User: The target is a DUF1659 domain-containing protein from Secundilactobacillus: MNTTWNKTNLTLIMMDANDQKVRFSYSNIVEKPSDDQITKFAAVLEKLTNLTFLSAAIATTDNKTQVA
The starting design is an 80-residue minibinder: SEEEEEEDADEVFGVDLLAVILEKPDKFIEYIEKNPEIREAFRRRIDKAIRKGNKKEAQKILYQVLKIIAKEILEEEEEN
Where do they meet?

Expert: The binder's second, third and fourth helices cover a target strand bearing F24 and Y26, a target helix bearing Q37, K40, F41, V44, L45, K47 and L48, and the adjoining loops. All structures and outcomes here are computed predictions, not assay measurements. Each round edits the baseline, the best design so far.

User: Is the L22T/I29L/D47Q variant an improvement over the starting design?

Expert: No, it's a predicted step backward. The binder's L22 lies against target V30, Q37 and F41, whereas threonine reaches only Q37. Binder L29 keeps that position's contacts and Q47 adds a hydrogen bond, but the salt bridges to target K40 and K47 disappear. Losing these and some nonpolar cover probably outweighs the gain.

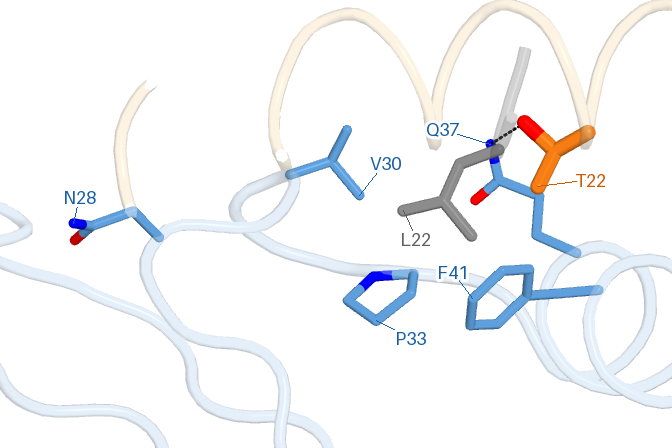
L22T near Q37, V30 and F41, with the old side chain gray, the new one orange and these target residues blue. Dashes in these pictures mark polar contacts in a single prediction; a bond that most other predictions lack is treated as absent in the text.

User: After V15M/L18W/D26R/F42Y, how well does it bind?

Expert: About as well as before, by prediction, so the baseline stays. The binder's W18 reaches target I29 and F41, while D26R gives up the salt bridge to target K40. These effects may cancel, and the other two positions hardly meet the target.

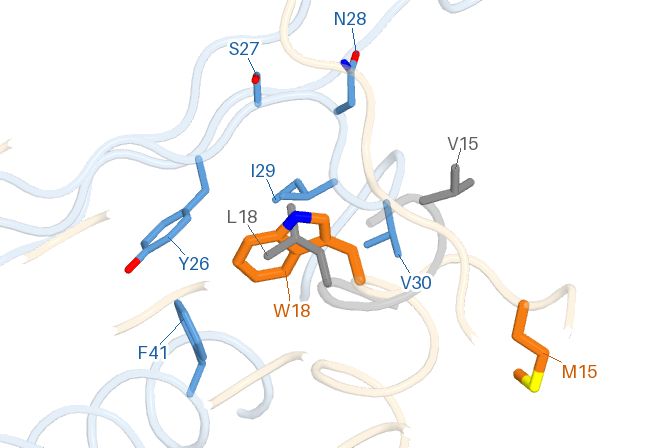
L18W and V15M near target Y26, I29 and F41.

User: Tell me whether E6D/E33D/I38F/Y63L gains or loses affinity.

Expert: Neither; predicted affinity is essentially unchanged, and the edits are dropped. The binder's shorter D33 still pairs with target K47, and positions 6 and 38 make no lasting contact. Y63L loses its hold on target Y26, which suggests that contact is dispensable here.

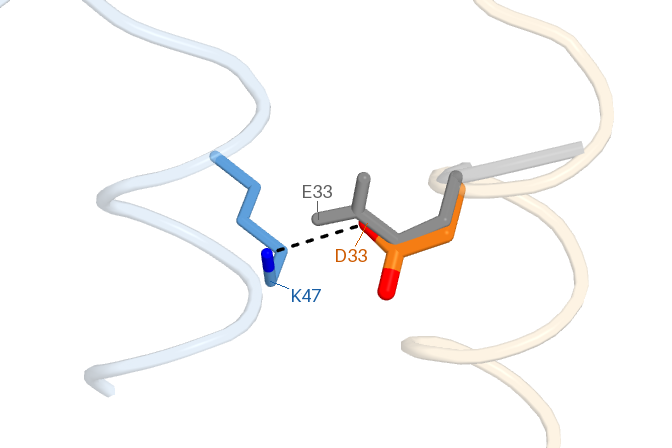
E33D beside target K47.

User: Is K48R going to bind the target worse?

Expert: No, it is expected to bind about equally, so the baseline stands. The edit keeps a positive charge on the binder's third helix, where neither side chain engages the target.

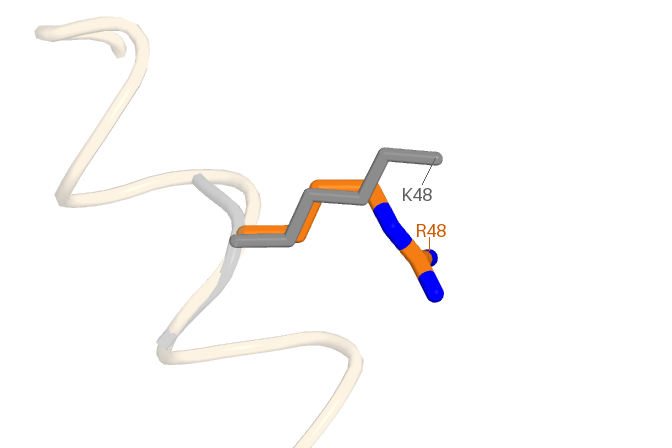
K48R, with no target residue near enough to draw.

User: Might L22E/D26E/R39E/I46V be expected to bind more poorly?

Expert: Yes, far poorer binding is expected. L22E abandons target V30 and F41 and puts a negative charge near target D36. D26E loses the salt bridge to target K40, and R39E loses a hydrogen bond to the backbone of target K47. Binder V46 still touches target T49. Repulsion and lost contacts probably add up.

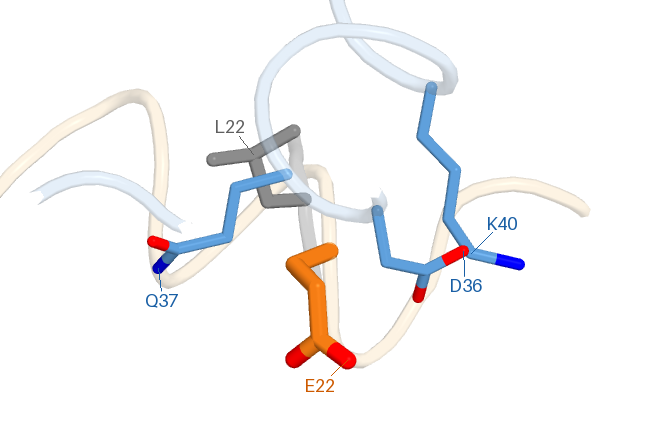
L22E near target D36, Q37 and K40, with the old binder overlaid on the new pose.

User: Is E23M/R39H/R43Q/L62S an improvement over the baseline?

Expert: No, it's a step backward in predicted binding. On the binder's fourth helix, L62 nestles among target F24, L45 and L48. Serine hydrogen-bonds to target Y26 but keeps only F24 of those three, a likely cost on such a greasy patch. R43Q may contribute too, since it loses target L48 and a hydrogen bond to N50.

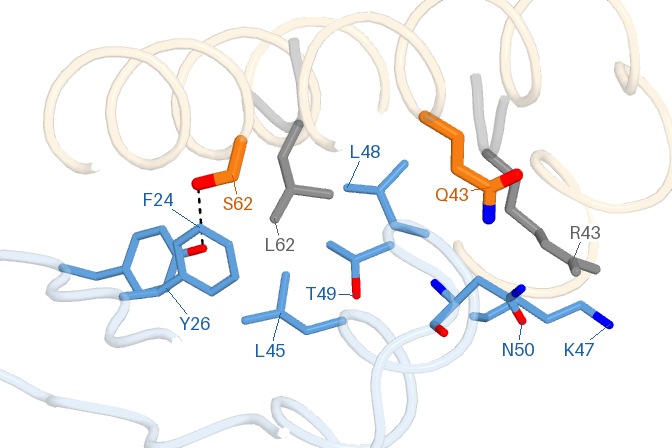
R43Q and L62S near target F24, Y26, L48 and N50.

User: After L66W, how well does it bind?

Expert: Better than before, by prediction, and this becomes the baseline. Leucine at this fourth-helix position touches only target L48, while tryptophan spans target Y26, F41, V44 and L45. Binder Q59 also gains a hydrogen bond to target Y26. A few contacts elsewhere lapse, but the broad ring seems to fill hydrophobic space between the target's strand and helix.

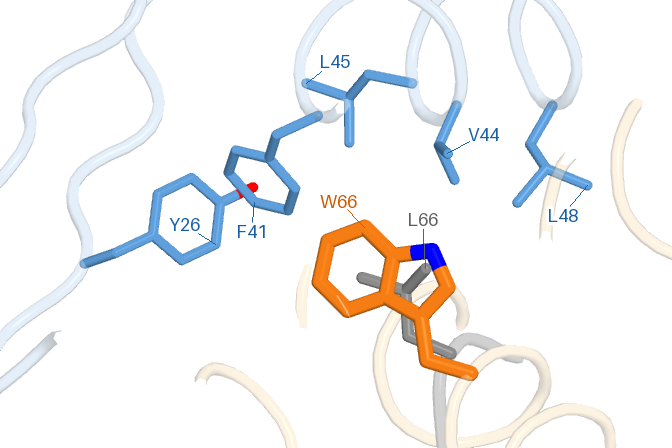
L66W among target Y26, F41, V44, L45 and L48.

User: Does I29V/I46A/K55I/Y63R gain or lose affinity?

Expert: It loses predicted affinity. K55I adds contact with target F24, but Y63R leaves target Y26, binder Q59 loses its hydrogen bond to that tyrosine, and binder W66 slips off target V44. Since the Y63L variant tolerates losing its own Y26 contact, the wider disturbance or the new charge is the likelier cause.

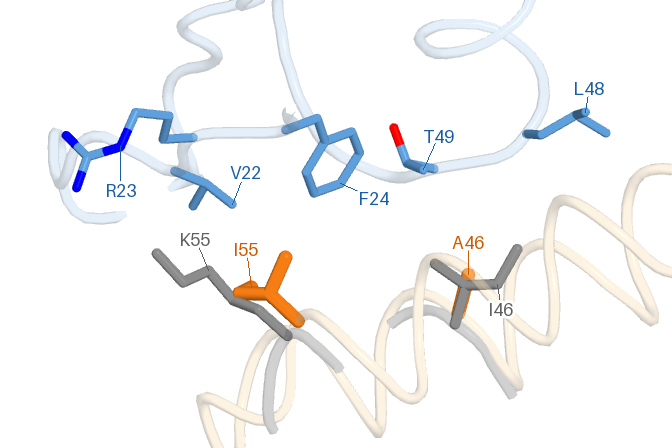
K55I and I46A near target V22, F24, L48 and T49.

User: Is Q59H going to bind worse?

Expert: Yes, it is modelled as worse. The binder's Q59, on the fourth helix, hydrogen-bonds to both target Y26 and the backbone of S25. Histidine keeps the first bond and touches target F24, but loses the second, and binder R39 loses its bond to target K47. Glutamine's flexible amide apparently suits this strand better than a rigid ring.

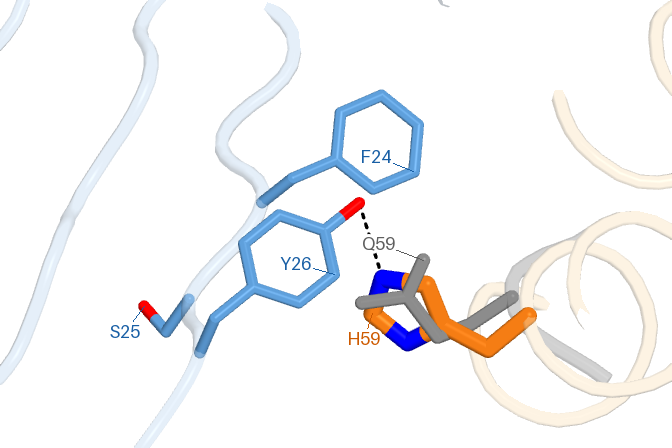
Q59H beside target F24, S25 and Y26.

User: Might L18I/A19N/I50L be expected to bind more poorly?

Expert: No, it is expected to bind better, and it becomes the baseline. On the binder's second helix, A19 only grazes target V30. Asparagine hydrogen-bonds to the backbone of target N28 and V30 and rests against that loop. Binder I18 adds target F41, while L50 keeps target L51. The new bonds are a plausible cause, though no edit is tested alone.

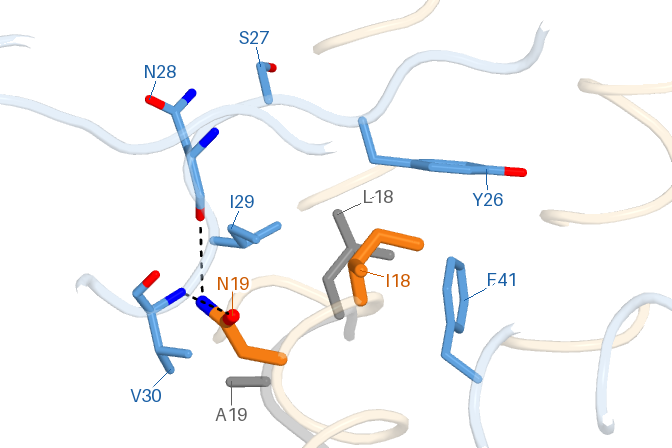
L18I and A19N near target N28, I29, V30 and F41.

User: Is D10Y/P25V/Y63F an improvement?

Expert: No, it's predicted to be on par, so it isn't kept. Binder V25 meets target K40 as proline does, and position 10 makes no lasting contact. Binder F63 still lies against target Y26, so the tyrosine hydroxyl seems unnecessary at position 63.

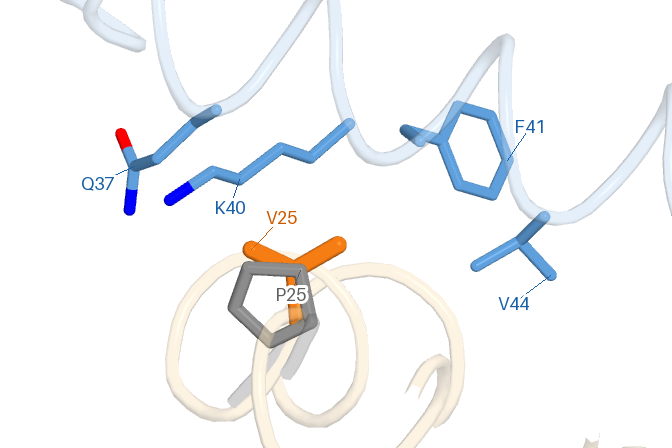
P25V near target Q37, K40, F41 and V44.

User: After K48R/Q59N/W66L, how well does it bind?

Expert: Less well than before, by prediction. W66L shrinks a broad hydrophobic contact to target L48 alone, and the binder's shorter N59 loses the hydrogen bonds to target S25 and Y26. K48R is neutral by itself, so the other two edits probably carry the loss.

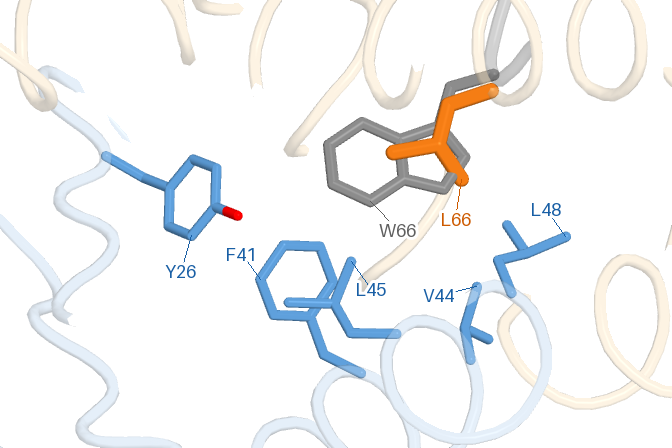
W66L among target Y26, F41, V44, L45 and L48.

User: Tell me whether N19F/R43Y/Q59L/W66F gains or loses affinity.

Expert: It loses a great deal of predicted affinity. Binder positions 19, 43 and 59 all give up their hydrogen bonds, to two target loops and the strand. Binder F66 keeps target F41, L45 and L48 but misses Y26 and V44. Nonpolar contact apparently can't replace those polar anchors, although the smaller ring may share the blame.

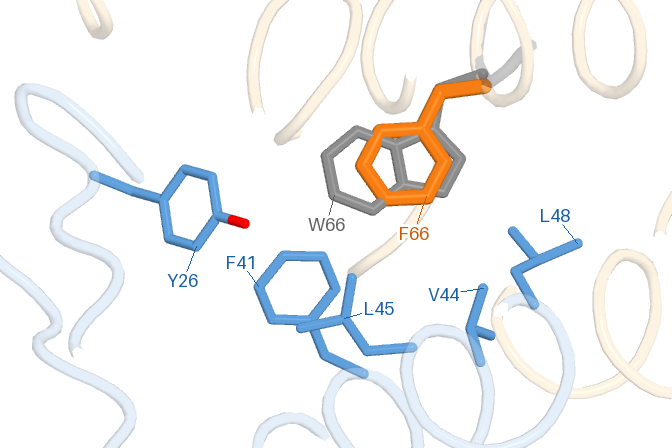
W66F among target Y26, F41, V44, L45 and L48.

User: Is I32V/E33R/I46E/L62D going to bind worse?

Expert: Yes, it is predicted to be far worse. No reliable bound arrangement emerges, so only the old contacts offer clues. L62D would bury a charge among target F24, L45 and L48, I46E would put another near L48, and E33R would turn a salt bridge with target K47 into repulsion.

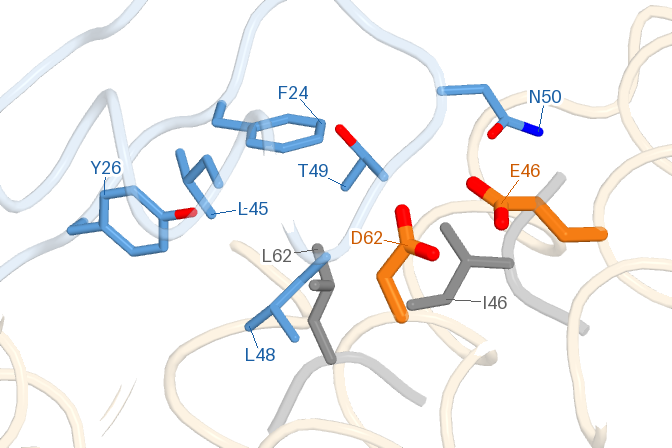
L62D and I46E near target F24, L45, L48 and T49.

User: Might D10G/D16S/N19W/I46F be expected to bind more poorly?

Expert: Yes, much poorer binding is expected. Binder W19 touches target V30 but loses both backbone hydrogen bonds. Binder F46 gains contact with target F24, T49 and L51, yet its helix neighbours R39 and D47 lose their bonds to target K47 and N50. Added bulk at either position may unsettle the polar contacts.

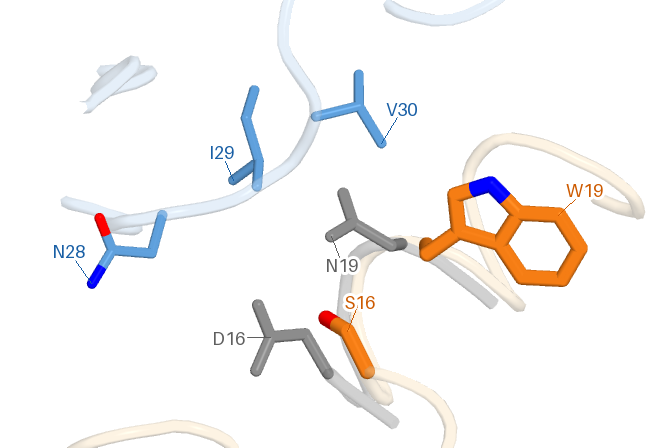
N19W and D16S near target N28, I29 and V30.

User: Is V15S/P25A/E33D/E78A an improvement over the baseline?

Expert: Yes, it's a predicted improvement, and it is kept. Binder A25 still meets target K40, D33 keeps the salt bridge to target K47, and I32 now touches that lysine too. Binder S15 only brushes target N28, and A78 makes no lasting contact. These small changes don't clearly explain the gain.

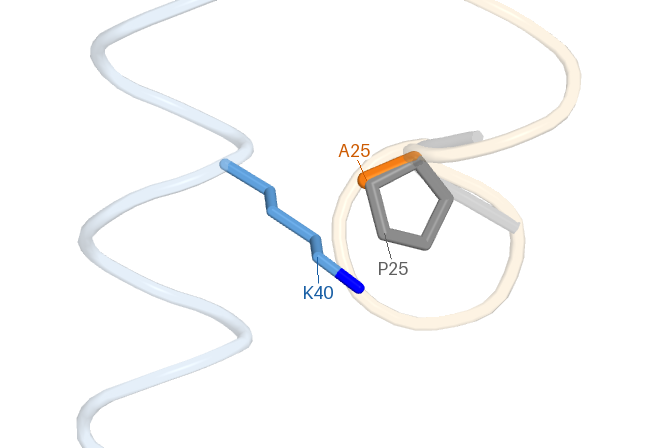
P25A beside target K40.

User: Which design is best overall?

Expert: The one combining L66W, L18I/A19N/I50L and V15S/P25A/E33D/E78A: SEEEEEEDADEVFGSDLINVILEKADKFIEYIDKNPEIREAFRRRIDKALRKGNKKEAQKILYQVWKIIAKEILEEEAEN
It is predicted to bind far better than the starting design, with a confidently modelled interface.

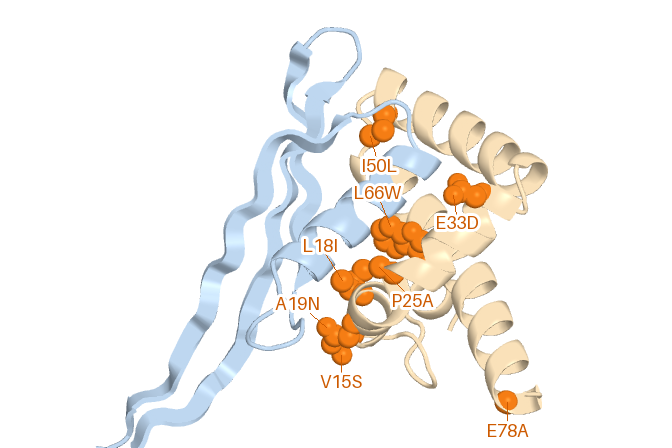
The final complex, with the target pale blue, the binder pale orange and side chains that differ from the start as orange spheres.

User: What does this target want from a binder?

Expert: The predictions favor a well-filled hydrophobic core. Binder W66 spans target Y26, F41, V44, L45 and L48, binder L62 covers target F24, L45 and L48, and binder I18 and L22 lie against target F41.

Around that core, they favor polar side chains that reach specific partners: binder N19 for the target's loop backbone at V30, Q59 for target Y26, R39 and R43 for the target's K47 backbone and N50, and acidic residues at 26 and 33 for target K40 and K47. Only W66 and Q59 are supported by single edits; the rest is inferred from combinations.

They disfavor small polar or acidic residues at binder positions 22 and 62, bulky aromatics at 19, smaller side chains at 66, and replacing the glutamine at 59.